# Mutating an antibody Fv against tubulin-specific chaperone A

The target was tubulin-specific chaperone A from Galdieria.

Target sequence: MVAPSRQLEIQNGVVKRTMKDISAYQKEYAQVKEKIQQATQDQPVKQWQKVLEETERMVADSYKRLSEAVETLQKLQTQMETLRGTKEWEQSETLLQDAKQVLLQNAFQV

Starting Fv, numbered sequentially along each chain: VH: EVKLVESGGGLVKPGGSLKLSCTASGIDFNAITMSWVRQIPEKRLEWVASIVSPSVIAYPDSVKGRFTISRDNVRNILYLQMSSLRSEDTALYYCARGNPYKYWGQGTLVTVSS VL: DIVMTQAAFSNPVTLGTSASISCRSTKSLQDSDGQSYLYWYLQKPGQSPQLLIYQLSNRASGVPDRFSSSGSGTDFTLRISRVEAEDVGVYYCAQSLETPWTFGGGTKLEIK

The predicted pose of the binder on its target:
Amino acid sequence: MVAPSRQLEIQNGVVKRTMKDISAYQKEYAQVKEKIQQATQDQPVKQWQKVLEETERMVADSYKRLSEAVETLQKLQTQMETLRGTKEWEQSETLLQDAKQVLLQNAFQV
Amino acid sequence: EVKLVESGGGLVKPGGSLKLSCTASGIDFNAITMSWVRQIPEKRLEWVASIVSPSVIAYPDSVKGRFTISRDNVRNILYLQMSSLRSEDTALYYCARGNPYKYWGQGTLVTVSS
Amino acid sequence: DIVMTQAAFSNPVTLGTSASISCRSTKSLQDSDGQSYLYWYLQKPGQSPQLLIYQLSNRASGVPDRFSSSGSGTDFTLRISRVEAEDVGVYYCAQSLETPWTFGGGTKLEIK
Repeated sequence: MVAPSRQLEIQNGVVKRTMKDISAYQKEYAQVKEKIQQATQDQPVKQWQKVLEETERMVADSYKRLSEAVETLQKLQTQMETLRGTKEWEQSETLLQDAKQVLLQNAFQV
Repeated sequence: EVKLVESGGGLVKPGGSLKLSCTASGIDFNAITMSWVRQIPEKRLEWVASIVSPSVIAYPDSVKGRFTISRDNVRNILYLQMSSLRSEDTALYYCARGNPYKYWGQGTLVTVSS
Repeated sequence: DIVMTQAAFSNPVTLGTSASISCRSTKSLQDSDGQSYLYWYLQKPGQSPQLLIYQLSNRASGVPDRFSSSGSGTDFTLRISRVEAEDVGVYYCAQSLETPWTFGGGTKLEIK
């Protein structure tokens, strides 16, 4: 059985890591898209298109994982109201606020 | 093919309630932002509500506390429960999906009048 | 709230010539990720709005390349080269940087 503050800490990490994944995949997507748009005849456009499709799927999967992670963190926070004011609890508030904004603004909804 | 169809609009008196539905086909609701956007008389567009999941919902102040967005991901139905309706809520209500509004329905008319 | 401002009418244009539609926001729409959260929609007579441009300059799928969008911070322009009869309608800009997400009042494209 994991202590409540430890459960929050672990789930805070999941949310934070997943937001980093989204940012990284979005950056990769934009870089590959730019390469395709500026490609000359002798460059491997079909290969880059395949990378673009795979990265697009990874972005979509990461948004799904973030949505699930946010629901889990929200549930934990509600169950652990007695931890209000602790470092882990206040971090969860910040991460929830940030992650909810990322999810609502999801400009990559394909 | 993505298709969104709204229903549930009608005439209602001030202070009344109405529940709108939007049935979606050709899409999976999971991790997709769904929204209600209304078009107030003379072409003004106004965002009304967005939902990604039960804990990820947003409203403008003009409807907060009076409107509730929800979704049924199994049946692919988006809902808008409206209460304490005012004459300024009179509008054509669109269901919309995506970036932020890539796909739109045809709208359902809500008229709030004495 | 971020206010999006558009003129209600464009200058009338001749078919086949260029049109420009301006939009101004009360706050920069550029986020720390370098993206500008500006969108353009077209509502043709009797139809629902349709997405033309997302995140400042990206054309939505199926939108002809004669539509383009540019701008900076708070000032944005949708340009339509070789205007066609089917381009008639009302053009809305919108922002999704911060809630409440807001639309401009719309600019009606007029043909001479």

Every structure and effect described here came from a model's assessment of the interface, and none was measured.

## Light CDR1 and heavy CDR2

The first mutant, light D31N, came out ahead of the starting design in the prediction. Light Asp31 had made no steady contact, and the asparagine only grazed target Gln105. The gains lay nearby, where light Asp33 settled against target Gln26, and light Gln35 reached target Tyr29 and Lys33. Hydrogen bonds to target Leu103 and Gln105 were lost elsewhere. Removing a charge may have helped the loop seat itself, and this mutant became the template.

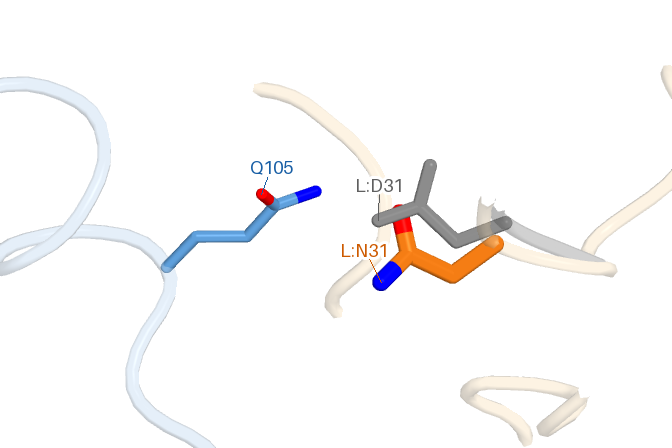
Light D31N near target Gln105, with the old binder laid onto the new pose (old side chain gray, new orange, target residues blue). In every panel, a dashed line is a polar contact in that particular model; the discussion ignores those that don't recur across predictions.

Heavy S55K, I57L and G98H together were predicted to bind far more weakly. Heavy Ser55 had hydrogen-bonded to target Glu71 and Lys100, whereas the lysine merely lay against target Gln74, and heavy Ser53 also lost Glu71. The other mutated positions had little contact before or after. Disruption around Glu71 was a plausible cause, despite the lysine's complementary charge.

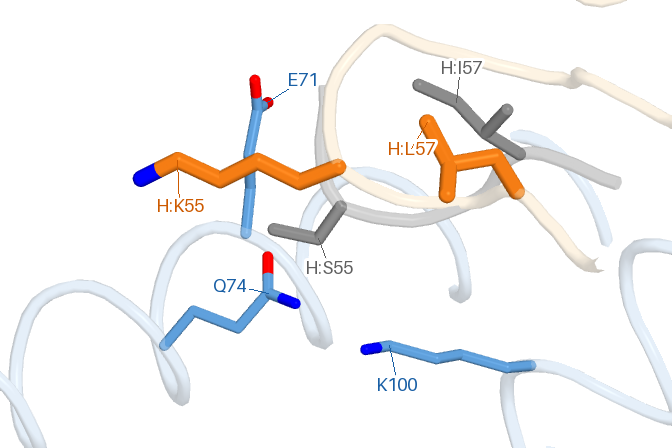
Heavy S55K and I57L with target Glu71, Gln74 and Lys100.

With heavy P54N, light Y37Q and light Y54N, the modelled interaction got much weaker. Light Tyr37 had rested on target Gln105 and Ala107, and the glutamine held neither. Light position 54 lost its hydrogen bond to target Glu56, while heavy positions 53 and 54 came away from target Glu71. The blame could not be assigned to any one mutation.

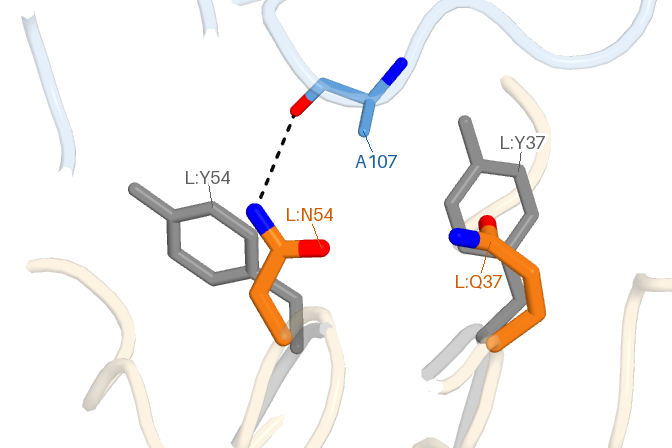
Light Y37Q and Y54N near target Ala107, with the old binder laid onto the new pose.

Combining heavy S53Y with light N31L and Y37K had a large negative predicted effect. The pose shifted, and neither new light-chain residue kept a steady contact. The heavy-chain tyrosine, probably too bulky for the serine's place, only brushed target Ser67, and heavy positions 53 and 55 lost their bonds to target Glu71.

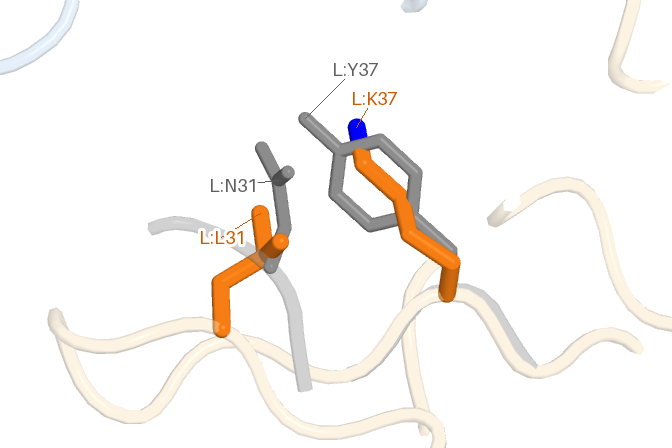
Light Y37K and N31L, with the old binder laid onto the new pose and no target residue close enough to draw.

## The target's tail and the helix around Gln26

Heavy T33D ranked lower than the template. The backbone hydrogen bond to target Gln109 survived, but the threonine's side-chain bond gave way to simple packing. Heavy Ala31 and light CDR1 also lost contacts. Aspartate cannot donate a hydrogen bond as a hydroxyl can, and its charge may have been unwelcome beside target Leu103 and Leu104.

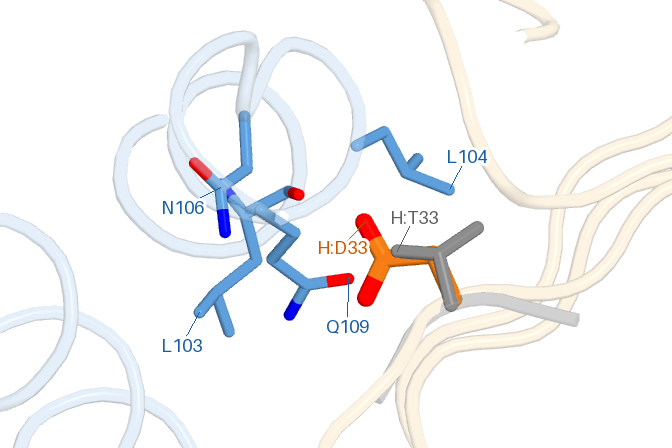
Heavy T33D with target Leu103, Leu104, Asn106 and Gln109.

The mutant carrying light D33N, S57T and W101F was predicted to bind more tightly. Light Asp33 had simply leaned on target Gln26, but the asparagine hydrogen-bonded to target Ser23 and Gln26 and packed against them and Lys27. Light Thr57 kept the serine's bond to target Gln37 and added one to target Lys33, which light Gln35 released. Light Phe101 covered target Leu104 as the tryptophan had. Heavy Ala31, Asn99 and Pro100 also gained contacts with the target's tail, at Gln109 and Val110. The amide's ability to both donate and accept hydrogen bonds may have helped, though its share was not isolated. All three mutations entered the template.

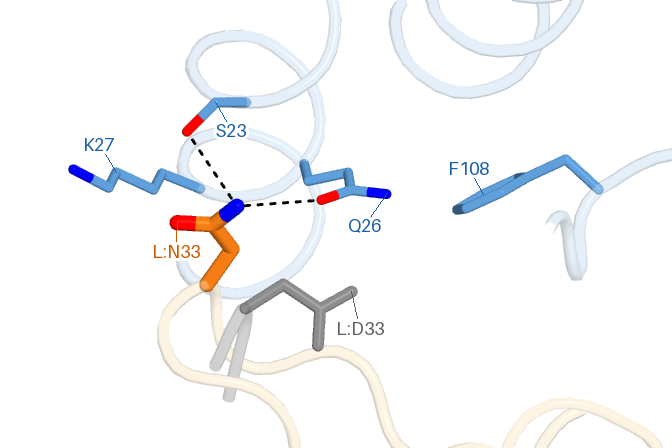
Light D33N with target Ser23, Gln26, Lys27 and Phe108.

Heavy V56I with light N31D and Q35N came out behind in the prediction. The isoleucine kept the valine's contacts with target Lys100, Leu103 and Leu104 and also reached Val70. Light Asn35 still bonded to the backbone of target Gln26 but, being shorter, no longer packed on that residue or Phe108. Light position 31 stayed marginal, although a cost from restoring aspartate would agree with the first mutant.

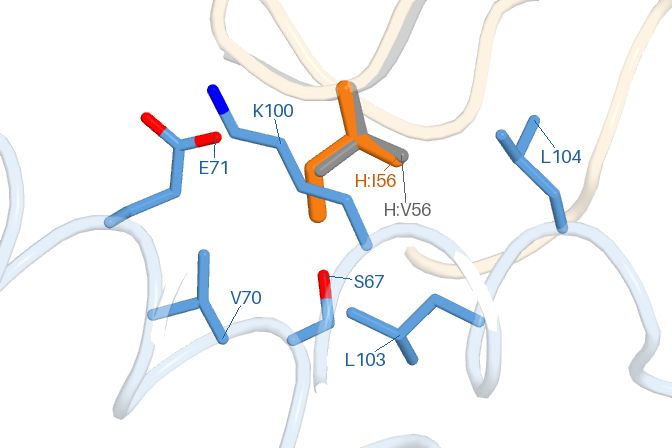
Heavy V56I with target Val70, Lys100, Leu103 and Leu104.

## Light CDR2 and the neighbourhood of Glu71

Light N58P left the prediction essentially unchanged, so the template stayed. Proline packed against target Lys33 but gave up the asparagine's hydrogen bonds to target Tyr29 and Lys33. Light Thr57 lost its Lys33 bond too. Either these bonds mattered little, or new contacts from light Asn31 and Tyr54 compensated.

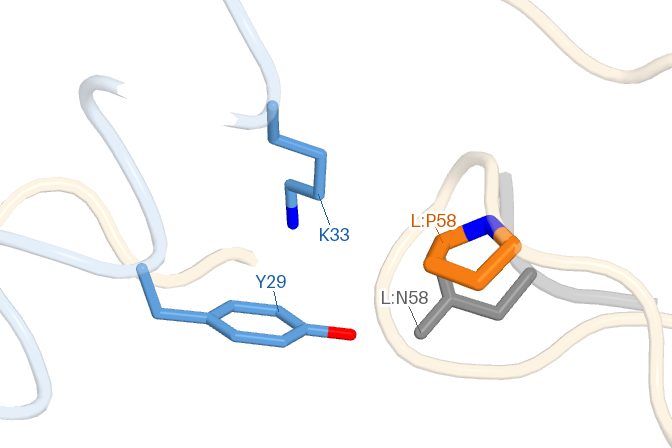
Light N58P with target Tyr29 and Lys33.

Heavy S55A with light N31R and N33D ranked far lower. Alanine preserved the backbone bonds to target Glu71 and Lys100 but lacked the hydroxyl that had engaged Glu71. Light Asp33 slipped off target Ser23 and Lys27, barely reaching Gln26, and light Arg31 made only glancing contacts. Separate patches thus loosened together, which may explain the size of the drop.

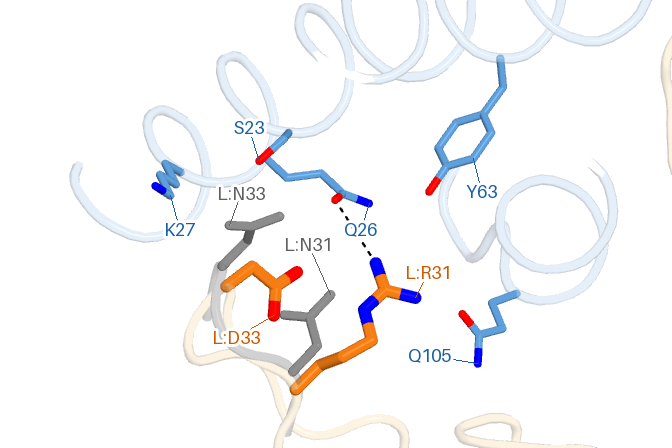
Light N33D and N31R with target Ser23, Gln26, Lys27, Tyr63 and Gln105.

The predicted effect of heavy S55R, heavy N99K and light Y54R was negative. Light Arg54 formed a salt bridge with target Glu56, but heavy Arg55 made none with target Glu71, and the serine's bonds there disappeared. Heavy Asn99 had hydrogen-bonded to the backbone of target Leu104, Asn106 and Gln109, whereas lysine only packed on Leu104 and Asn106. A short amide probably suited that exposed backbone better.

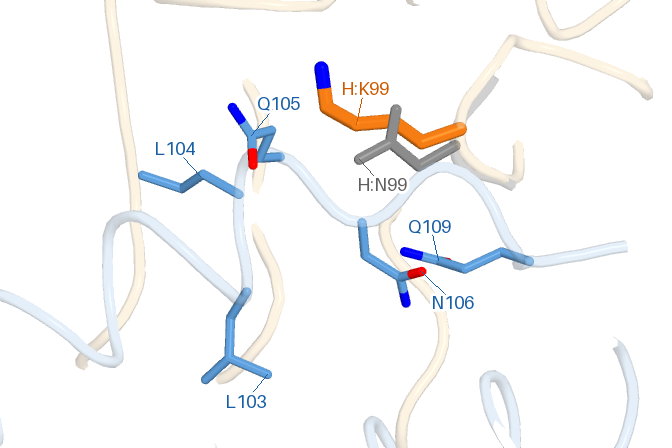
Heavy N99K with target Leu104, Asn106 and Gln109.

For heavy T33S, heavy S55G and light Y37R, the modelled interaction became much weaker. Heavy Ser33 retained the threonine's bonds to target Gln109, making it the least obvious culprit. Heavy Gly55 lost target Glu71 and Gln74, and heavy Ser53 let go of Glu71 as well. Light Arg37 still touched target Ala107 and bonded to the backbone of Gln105, but no longer packed on that residue as the ring had.

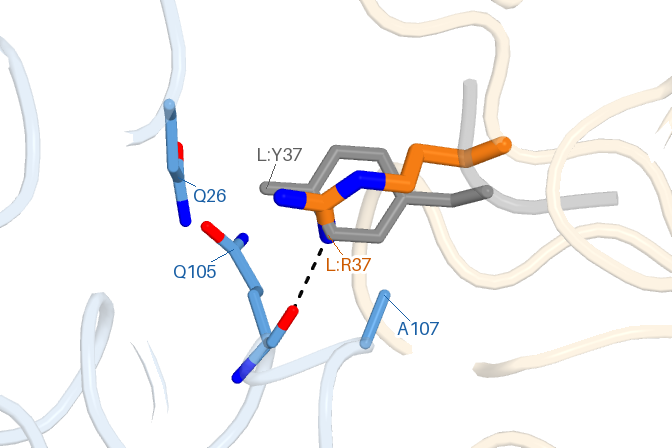
Light Y37R with target Gln26, Gln105 and Ala107.

## The CDR1 loops and the surroundings of Val110

Heavy T33Q with light N33D and Q35V ranked about level with the template and was not kept. Heavy Gln33 traded the side-chain bond to target Gln109 for one to the backbone of target Leu104. Light Val35 kept only its packing on target Gln26. This time light Asp33 stayed against target Ser23, Gln26 and Lys27, still bonded to Ser23, so aspartate there was tolerable in some settings.

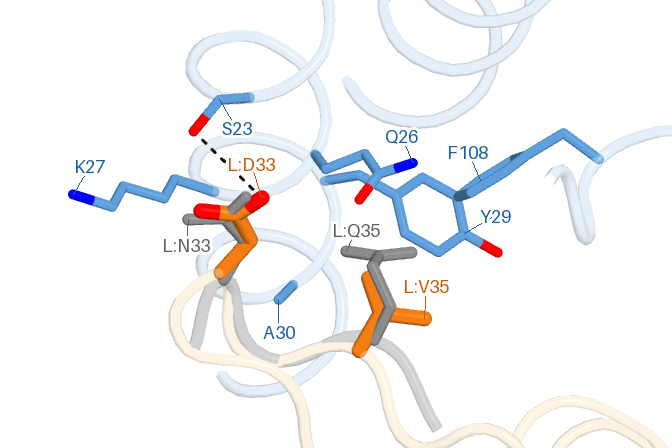
Light N33D and Q35V with target Ser23, Gln26, Lys27 and Phe108.

Heavy A31G with light S96T and L97F made no clear difference to the prediction, and the template stood. Glycine lost the alanine's packing on target Lys64 but kept its bond to target Gln109. Light Phe97 likewise kept the bond to target Gln105, which light position 96 still only skimmed. The retained bonds came from the binder's backbone, which probably explained the tolerance.

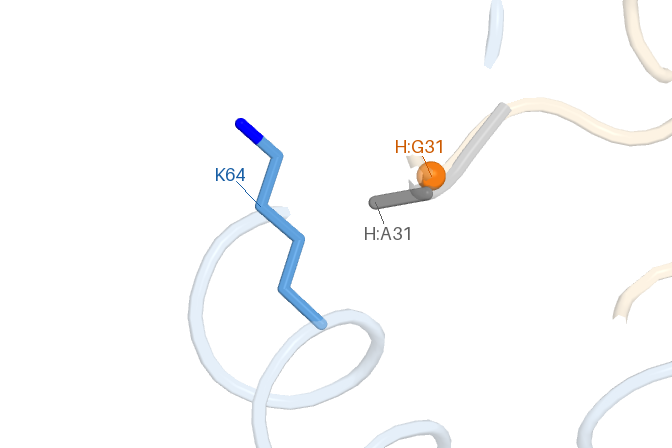
Heavy A31G beside target Lys64.

Light Y54H also had a roughly neutral predicted effect and was left out. Histidine lost the tyrosine's hydrogen bond to target Glu56 and its packing on target Val110, and heavy Pro100 lost contact with the tail. The contacts did not readily explain the result, but this framework tyrosine appeared dispensable.

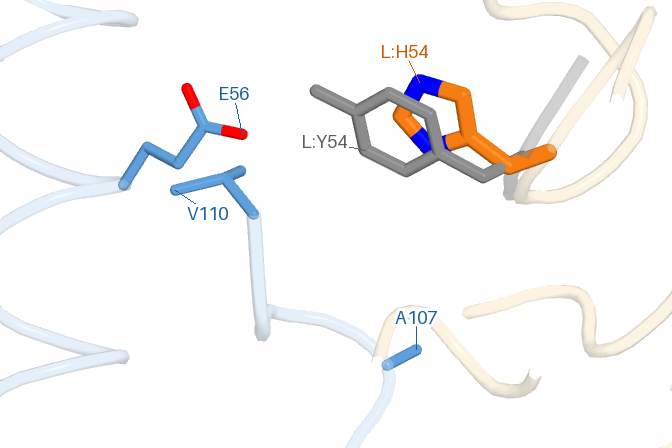
Light Y54H with target Glu56, Ala107 and Val110.

Heavy G98E was predicted to bind more weakly. Like the glycine, glutamate hardly touched target Gln109, but heavy Pro100 lost target Ala107 and Val110, and heavy Lys102 lost Val110. A side chain here may have distorted heavy CDR3, an idea compatible with the earlier mutant containing G98H.

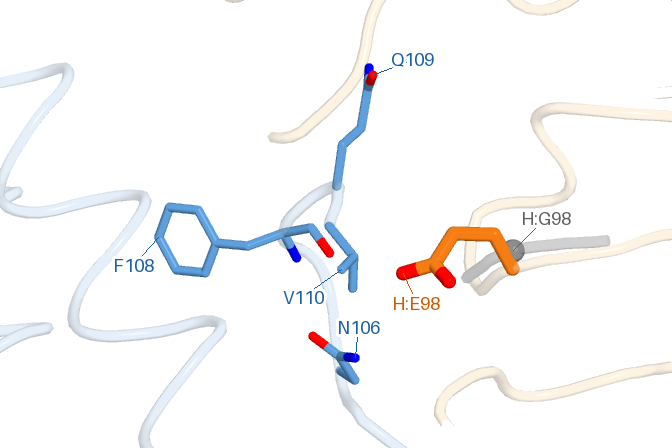
Heavy G98E with target Asn106, Phe108, Gln109 and Val110.

## The interface as a whole

The best design carried light D31N, D33N, S57T and W101F, with the heavy chain unchanged. It ranked far higher than the start, and its interface was predicted with confidence.

Final Fv: VH: EVKLVESGGGLVKPGGSLKLSCTASGIDFNAITMSWVRQIPEKRLEWVASIVSPSVIAYPDSVKGRFTISRDNVRNILYLQMSSLRSEDTALYYCARGNPYKYWGQGTLVTVSS VL: DIVMTQAAFSNPVTLGTSASISCRSTKSLQNSNGQSYLYWYLQKPGQSPQLLIYQLTNRASGVPDRFSSSGSGTDFTLRISRVEAEDVGVYYCAQSLETPFTFGGGTKLEIK

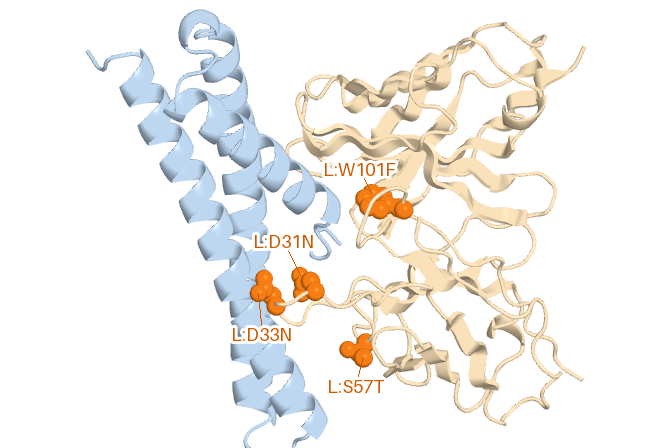
The final complex, with the target pale blue, the binder pale orange and side chains that differ from the start as orange spheres.

The predictions favored small hydroxyl side chains at heavy 53 and 55, facing target Glu71, and an aromatic ring at light 37, over target Gln105 and Ala107. Every mutant replacing one of these ranked lower, though always alongside other mutations. The hydrophobic patch at target Leu103 and Leu104 was covered by heavy Val52, Val56 and Ala58 and light Phe101.

Along the target's tail, the models favored an uncharged polar residue at heavy 33, glycine at heavy 98 and, less certainly, asparagine at heavy 99. Near target Ser23 and Gln26 they favored neutral amides, at light 31 and more tentatively at light 33. Light Thr57, bonded to target Lys33 and Gln37, was part of the same improved design. Heavy 31 and light 54, 58, 96 and 97 tolerated some change.

The predictions argued against acidic residues at heavy 33, heavy 98 and light 31. They also gave no support to long basic side chains aimed at the target's glutamates in place of short, well-placed hydrogen bonds.